# Mutating a minibinder against a bacterial DUF5666 domain-containing protein

Target sequence: MSIFALILIATFTLLEPNLSYADNTKEQRKLSVKELCLVPSTEKLKGKEVRVYGQVSSIGDKRRAFLGNRINQVVDIVLTPIKEDKTHPGCYVSCPVKVPGEVCQHVNGKLHCREITSPELKANLETISRLKGGETITVKGILKEIQIIPLHSIGGQSKYIANPILLECSILEIGK

Starting binder: MEIWLFDVDGRPGVIIDDGKIPVMTRSPRKIREAIRKVEENPSENQEEALRALREVLRKVEADPRYRDQ

The predicted pose of the binder on its target:
């Protein structure tokens, strides 16, 4: 084997990095709710941003969300699998979306209130206001965990659902 | 209409499945809507369902995360 051939083999092995494959898979991570719920290990996706599409199951009331020392108003958007995937509706994705609102807390026995708003928060609220339930939407957020939740029917059997929880969730598109 | 109850770390919620898209929620507004639907549709388990839903409602209405003050 010539010295030339050995150099080429070494450069080839150095030039076969996983860079393009890994980068391309990130761009193709639009997951259905069903796919996200079937992930066999949360460790691969935990802490990573995911893009998820599903049907709107519910649009919650405004509530407080505590993010470290900060308090924000959020609306919980919950997604279920799309109609094509509905053979087993045991999967619900929680997508708390920040919205404008007044947050109040007690500081040294006094009630202190402040308004939290921004163009981004106003856009979130406007987008949520267009939802009625049942729309297919795409969201993004950071996967915190997938909770496995036991359900109890009245007078009946128990079953389980999967509940992926997203952080810093936002709606990317309504439809498609 | 099927109603499923859950409680995660003392935070109860419901899943309501009336043959359309199932609704998973801890929202007091959505739970009140479910209560009204159960009241309007007599069934063998109606009283037990209402008692359970009203207890979930009481707990979520008291939760600081759903109340600003």
């Amino acid at each position: 084997m010539s010295i030339f051939a050995l150099i080429l083999i070494a450069t080839f092995t150095l030039l076969e990095p996983n860079l393009s494959y890994a980068d391309n898979t990130k761009e193709q991570r639009k997951l259905s709710v069903k796919e996200l719920c079937l992930v066999p290990s949360t460790e691969k996706l935990k802490g990573k941003e995911v893009r998820v599409y599903g049907q709107v199951s519910s649009i919650g009331d405004k509530r407080r969300a505590f993010l470290g020392n900060r308090i924000n108003q959020v609306v919980d958007i919950v997604l279920t699998p799309i109609k094509e995937d509905k053979t087993h509706p045991g999967c619900y994705v929680s997508c708390p979306v920040k919205v404008p609102g007044e947050v109040c807390q007690h500081v040294n026995g006094k009630l202190h209130c402040r308004e939290i708003t921004s163009p981004e928060l106003k856009a979130n609220l406007e987008t949520i206001s267009r939802l009625k339930g049942g729309e297919t939407i795409t969201v993004k957020g950071i996967l915190k965990e997938i909770q496995i939740i036991p359900l109890h029917s009245i007078g009946g059997q128990s079953k389980y659902i999967a509940n992926p929880i997203l952080l810093e969730c936002s709606i990317l598109e309504i439809g498609k | 209409m099927e109603i499923w109850l859950f409680d995660v770390d003392g935070r109860p919620g419901v899943i309501i499945d009336d043959g359309k898209i199932p609704v998973m929620t801890r929202s007091p507004r959505k739970i009140r809507e479910a209560i009204r639907k159960v009241e309007e549709n007599p069934s063998e388990n109606q009283e037990e369902a209402l008692r359970a839903l009203r207890e979930v409602l009481r707990k979520v209405e008291a939760d600081p995360r759903y109340r600003d003050q």

All structures and effects on binding described here are a computational model's predictions, not measurements.

## 1. Tyrosine 66 to phenylalanine

Mutating tyrosine 66 to phenylalanine, in a binder loop, leaves the score about level. Either ring rests against target Arg63, which suggests that the hydroxyl adds little. The starting design remains the reference, the design on which each new step is built and against which it is judged.

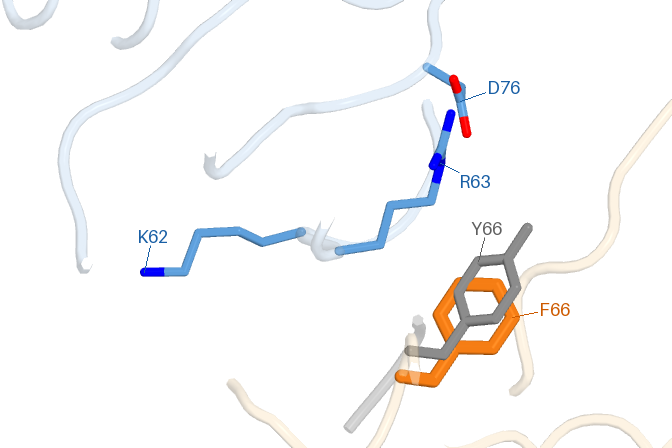
Tyrosine 66 to phenylalanine, with the old side chain in gray, the new one in orange, and target Lys62, Arg63 and Asp76 in blue. In every panel, a dashed line is a polar contact in that particular model; the discussion ignores those that don't recur across predictions.

## 2. Methionine 24 to arginine

The predicted effect of methionine 24 to arginine, in the binder's third strand, is negative. Both residues make backbone hydrogen bonds to target Ser57 and Ser58 and lie against target Val78 and Tyr92. Arginine adds a hydrogen bond to target Asn163, but both it and binder Ile15 lose touch with target Ile161. A charged group probably suits this largely nonpolar patch less well than methionine, which stays.

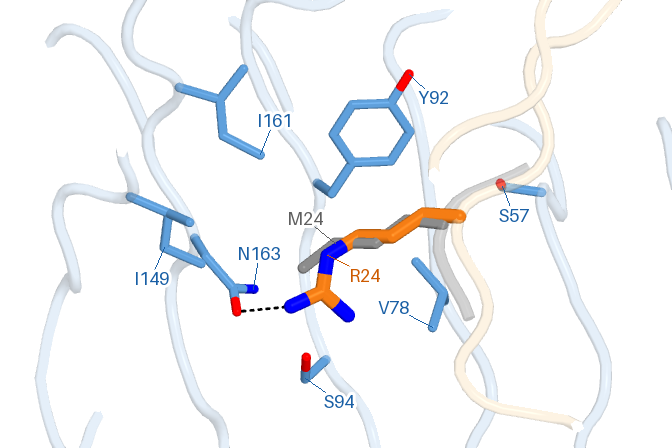
Methionine 24 to arginine, with target residues including Val78, Tyr92, Ile161 and Asn163.

## 3. Asparagine 45 to leucine

Changing asparagine 45 to leucine, in a binder loop, gives a design that is superior by the score. Old and new residues both meet target Ile154, and binder Leu5 now reaches it too. Leucine offers that hydrocarbon side chain a nonpolar partner in place of an amide, the likely source of the gain. This design becomes the reference.

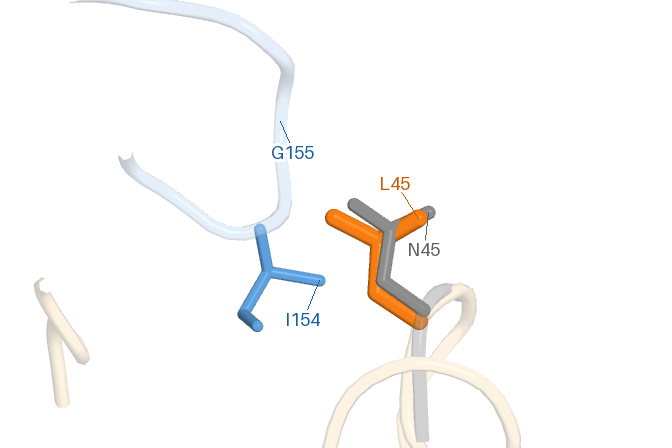
Asparagine 45 to leucine, beside target Ile154 and Gly155.

## 4. Isoleucine 3 to methionine and proline 28 to valine

This step pairs isoleucine 3 to methionine, in the first strand, with proline 28 to valine, in the first helix, and the predicted effect is negative. Met3 settles against target Ile154, which isoleucine only grazes. Val28, which unlike proline has a backbone NH, forms a backbone hydrogen bond to target Asp61.

Meanwhile, binder Trp4 loses contact with target His152, Gln157 and Ser158. That loss, or the removal of a rigid proline, may outweigh the gains, but the two mutations cannot be judged separately. Neither is kept.

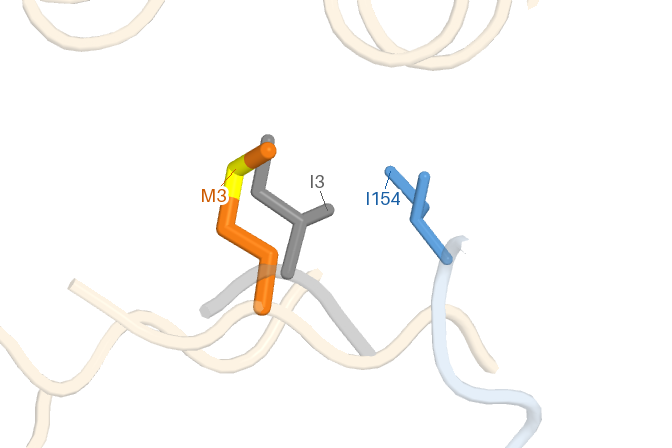
Isoleucine 3 to methionine, next to target Ile154.

## 5. Arginine 65 to glutamate

Arginine 65 to glutamate, in the loop near the binder's C terminus, has a positive predicted effect. Arginine pairs its backbone with that of target Arg64 and leans on target Phe66. Glutamate instead forms a salt bridge with target Arg63, fits against target Arg64, Ala65 and Phe66, and hydrogen-bonds to the Phe66 backbone.

With two target arginines so close, removing a positive charge plausibly relieves repulsion. Although the binder gives up hydrogen bonds from Met24 to target Ser57 and from Ser27 to target Asp61, Glu65 joins Leu45 in the reference.

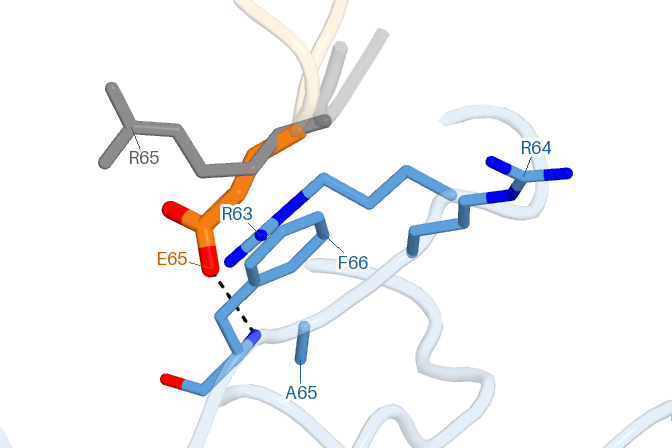
Arginine 65 to glutamate, with target Arg63, Arg64, Ala65 and Phe66.

## 6. Isoleucine 21 to glycine

With isoleucine 21 mutated to glycine, the design is inferior by the score. In its binder loop, isoleucine touches target Ser57 and Gly134, whereas glycine makes no lasting contact. Binder Trp4 also sheds part of its contact surface. Removing the side chain probably costs packing and may loosen the loop, so Ile21 is retained.

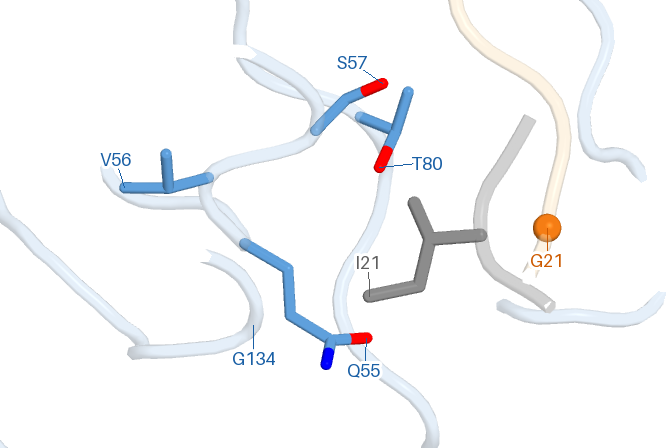
Isoleucine 21 to glycine, near target Gln55, Ser57 and Gly134.

## 7. Valine 23 to asparagine and alanine 49 to tryptophan

Together, valine 23 to asparagine in the third strand and alanine 49 to tryptophan in the second helix have a neutral predicted effect. Asn23 makes fuller contact with target Ser58 than valine does. Trp49 keeps alanine's contact with target Ile154 and extends to target Ser153. Covering more surface does not necessarily improve a design, and the reference stands.

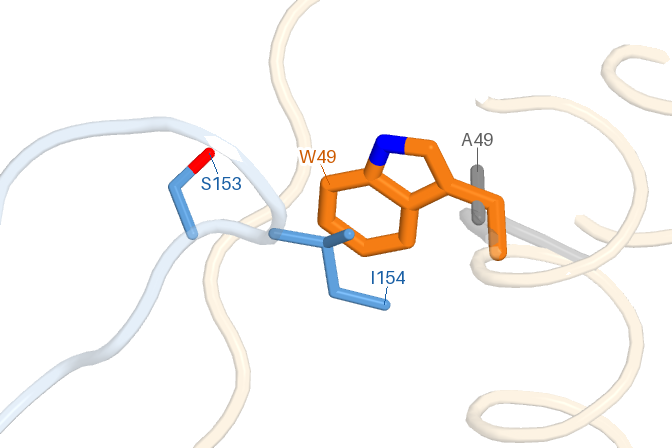
Alanine 49 to tryptophan, beside target Ser153 and Ile154.

## 8. Valine 8 to threonine and valine 23 to asparagine

The score hardly moves when valine 8 to threonine, in the first strand, accompanies valine 23 to asparagine. Threonine has valine's branched shape and preserves the contact with target Ile149, which may be why its hydroxyl is tolerated. Asn23 again meets target Ser58, and binder Lys30 gains a hydrogen bond to the backbone of target Ile59. Both mutations are set aside.

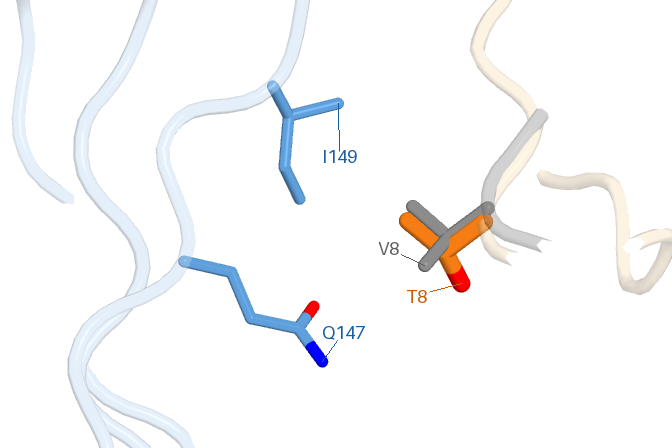
Valine 8 to threonine, with target Gln147 and Ile149.

## 9. Isoleucine 21 to leucine

Isoleucine 21 to leucine scores on a par with the reference. The loop's side chain trades target Ser57 and Gly134 for target Gln55 and Gly133. Read alongside the glycine result, this suggests that a sizeable side chain helps here, while its exact shape and partners matter less. Isoleucine stays.

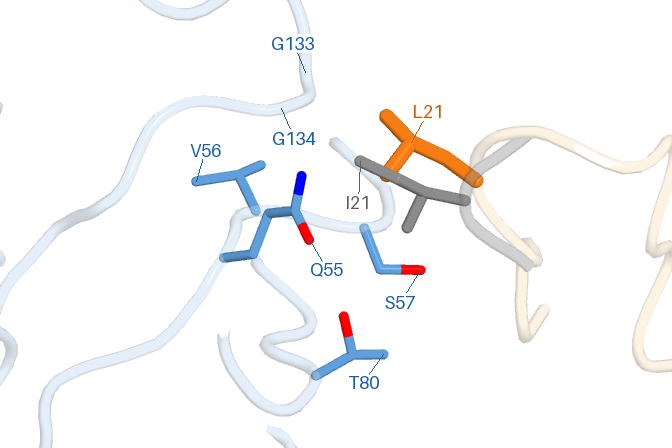
Isoleucine 21 to leucine, among target Gln55, Ser57, Gly133 and Gly134.

## 10. Glutamate 48 to phenylalanine

For glutamate 48 to phenylalanine, in the second helix, the predicted effect is negative. Both side chains lie against target Ile154, so the ring finds no new partner. Farther away, binder Met24 loses its backbone hydrogen bond to target Ser58, and binder Ile21 shifts from target Gly134 to Gln55. The bulky ring may nudge the whole binder, although the local contact does not explain the result. Glu48 remains.

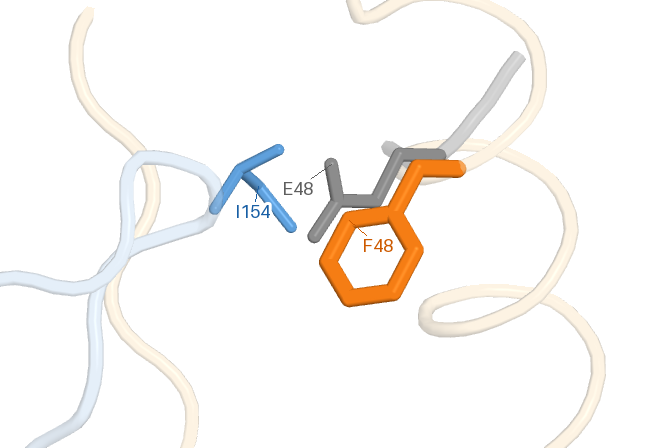
Glutamate 48 to phenylalanine, next to target Ile154.

## 11. Tryptophan 4 to tyrosine and leucine 45 to glutamate

Combining tryptophan 4 to tyrosine with leucine 45 to glutamate makes the design inferior by the score. In the first strand, the smaller ring keeps target Leu151, Ser153 and Lys159 but no longer reaches target His152, Gln157 or Ser158. In the loop, Glu45 has no stable partner, and binder Glu48 also parts from target Ile154.

Step 3 makes the loss of leucine a reasonable suspect, though either mutation could contribute. The pair is discarded.

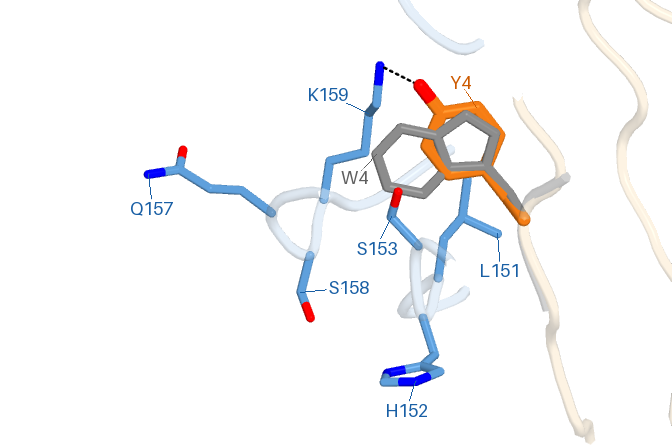
Tryptophan 4 to tyrosine, with target Leu151 through Ser153 and Gln157 through Lys159.

## 12. Glutamate 65 to phenylalanine

Mutating glutamate 65 to phenylalanine is about neutral by the score. The salt bridge to target Arg63 and the hydrogen bond to target Phe66 disappear, and the ring nestles against target Arg64, Phe66 and Ile71. Nonpolar packing may make up for the lost polar bonds. Alternatively, much of the gain in step 5 may come simply from removing arginine. The reference keeps Glu65.

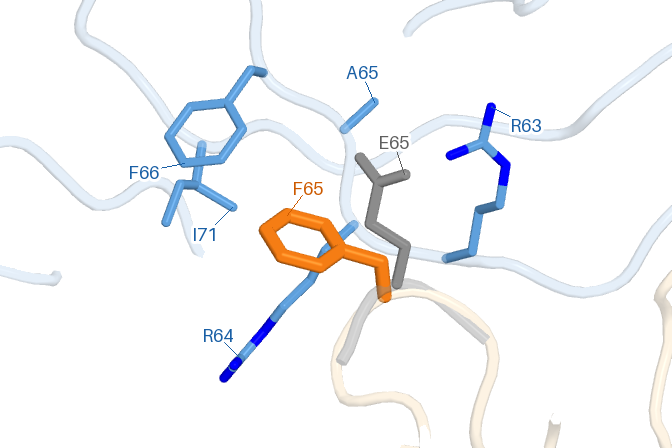
Glutamate 65 to phenylalanine, near target Arg63, Arg64, Phe66 and Ile71.

## 13. Isoleucine 3 to tyrosine

Little change is predicted for isoleucine 3 to tyrosine. Both first-strand residues only skim target His152, Ser153 and Ile154. The side chain seems to sit at the margin of the interface, where a larger ring has little to engage, and the mutation is not adopted.

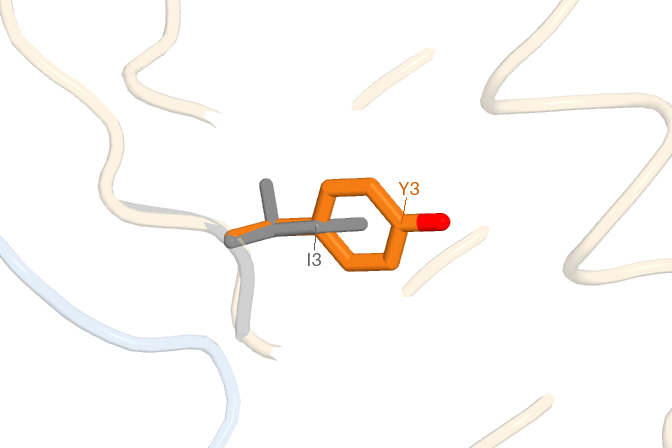
Isoleucine 3 to tyrosine, with no target residue near enough to be shown.

## 14. Valine 23 to histidine and glutamine 69 to tyrosine

A design with valine 23 to histidine and glutamine 69 to tyrosine roughly matches the reference in score. His23 contacts target Ser58, as asparagine does there. At the binder's C terminus, glutamine touches target Asp61 and Arg63 and hydrogen-bonds to the Asp61 backbone, while tyrosine holds on to nothing consistently. Either these terminal contacts are worth little or the two mutations offset each other. Neither is retained.

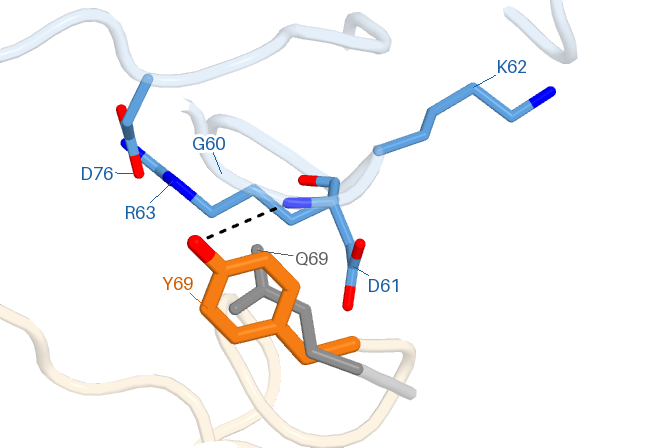
Glutamine 69 to tyrosine, with target Gly60 through Arg63 and Asp76.

## 15. Tryptophan 4 to glutamine and lysine 30 to isoleucine

When tryptophan 4 to glutamine comes with lysine 30 to isoleucine, the predicted effect is positive. Glutamine covers less surface than tryptophan, but stays against target Leu151 and Ser153 and adds a hydrogen bond to Ser153. Next door, binder Ile3 now contacts target Ile154 and forms a backbone-to-backbone hydrogen bond with it. In the first helix, Ile30 brushes target Ser58 and Ile59, where lysine has no persistent contact.

Binder Met24 also regains its hydrogen bond to target Ser57, while binder Ile21 leaves target Ser57 and Gly134. A slimmer residue 4 may let the first strand pair further along the target, but neither mutation is tested alone, so the credit belongs to the pair. Both enter the reference.

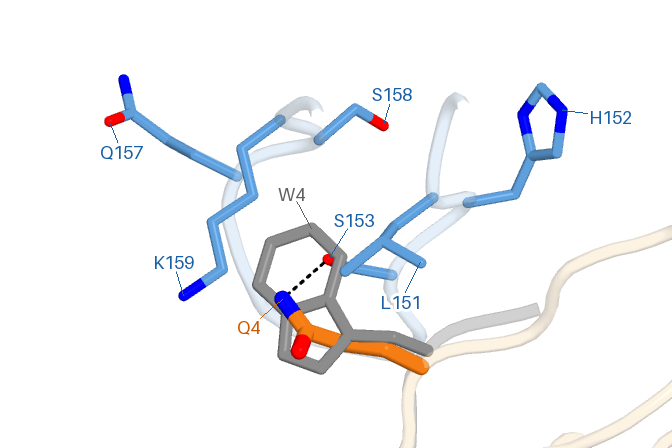
Tryptophan 4 to glutamine, with target residues including Leu151, His152, Ser153 and Lys159.

## 16. Phenylalanine 6 to alanine

Phenylalanine 6 to alanine, in the first strand, has a strongly negative predicted effect. The ring covers target Ile149 and Leu151, and without it the model cannot place the binder reliably. There are thus no new contacts to interpret, but Phe6 appears to be a hydrophobic anchor that a methyl group cannot replace. It may also support the binder's own fold, and it stays.

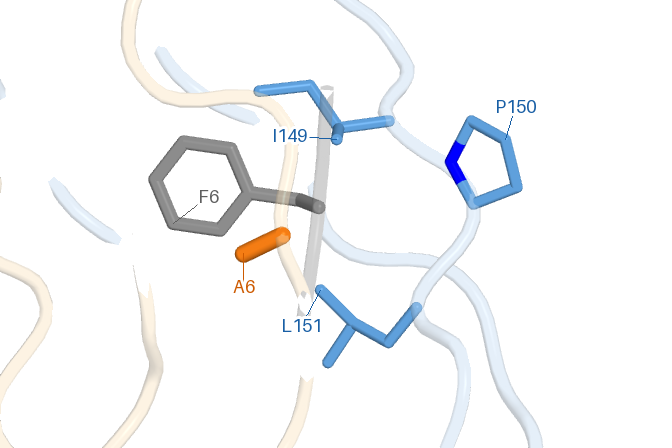
Phenylalanine 6 to alanine, overlaid on the reference pose beside target Ile149, Pro150 and Leu151.

## 17. Leucine 45 to asparagine and glutamate 65 to arginine

Leucine 45 to asparagine and glutamate 65 to arginine restore two starting loop residues, and the result is inferior by the score. Asn45 still meets target Ile154 but lacks leucine's contact with target Gly155. Arg65 recovers its backbone hydrogen bond with target Arg64, yet puts a positive charge beside target Arg63 in place of the salt bridge. The outcome agrees with steps 3 and 5 without showing how the cost divides, and the reference is unchanged.

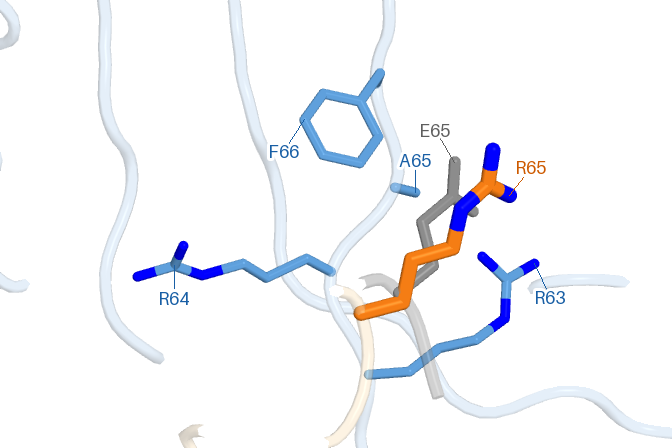
Glutamate 65 to arginine, with target Arg63, Arg64, Ala65 and Phe66.

## The resulting design

The best design is the one from step 15. It carries tryptophan 4 to glutamine, lysine 30 to isoleucine, asparagine 45 to leucine and arginine 65 to glutamate. It is far superior to the start by the score, and its interface is predicted with confidence.

Final binder: MEIQLFDVDGRPGVIIDDGKIPVMTRSPRIIREAIRKVEENPSELQEEALRALREVLRKVEADPEYRDQ

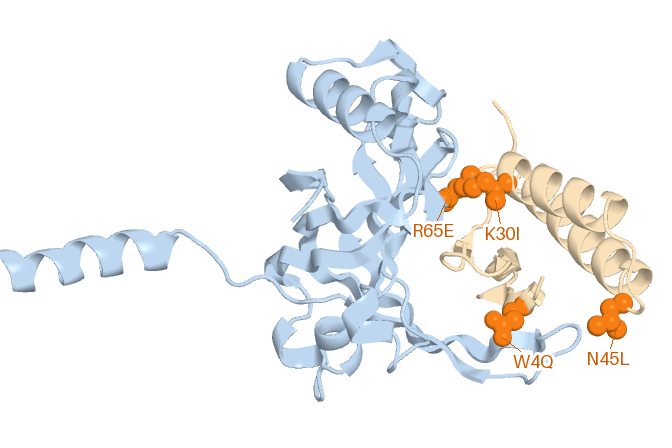
The whole final complex, with the target in pale blue, the binder in pale orange and the mutated side chains as orange spheres.

## What this target wants from a binder

The predictions favor a binder strand running along target residues 149 to 154, held by backbone hydrogen bonds from binder Ile3 and Leu5. Position 6 appears to need a large nonpolar side chain such as phenylalanine over target Ile149 and Leu151. Position 4 need not be aromatic: glutamine is favored there, at least together with Ile30.

Nonpolar side chains are also preferred at binder position 24, where methionine joins binder Ile15 against target Tyr92 and Ile161, and at position 45, where leucine meets target Ile154. Beside target Arg63, Arg64 and Phe66, binder position 65 does about equally well with glutamate or phenylalanine. Binder Arg29 forms a modelled salt bridge with target Asp61, though its contribution is untested.

Above all, the predictions argue against shrinking binder position 6 to alanine. They also disfavor glycine at 21, arginine at 24 or 65, and phenylalanine at 48, and they show no benefit from the designs that add bulk at positions 3, 23, 49 or 69.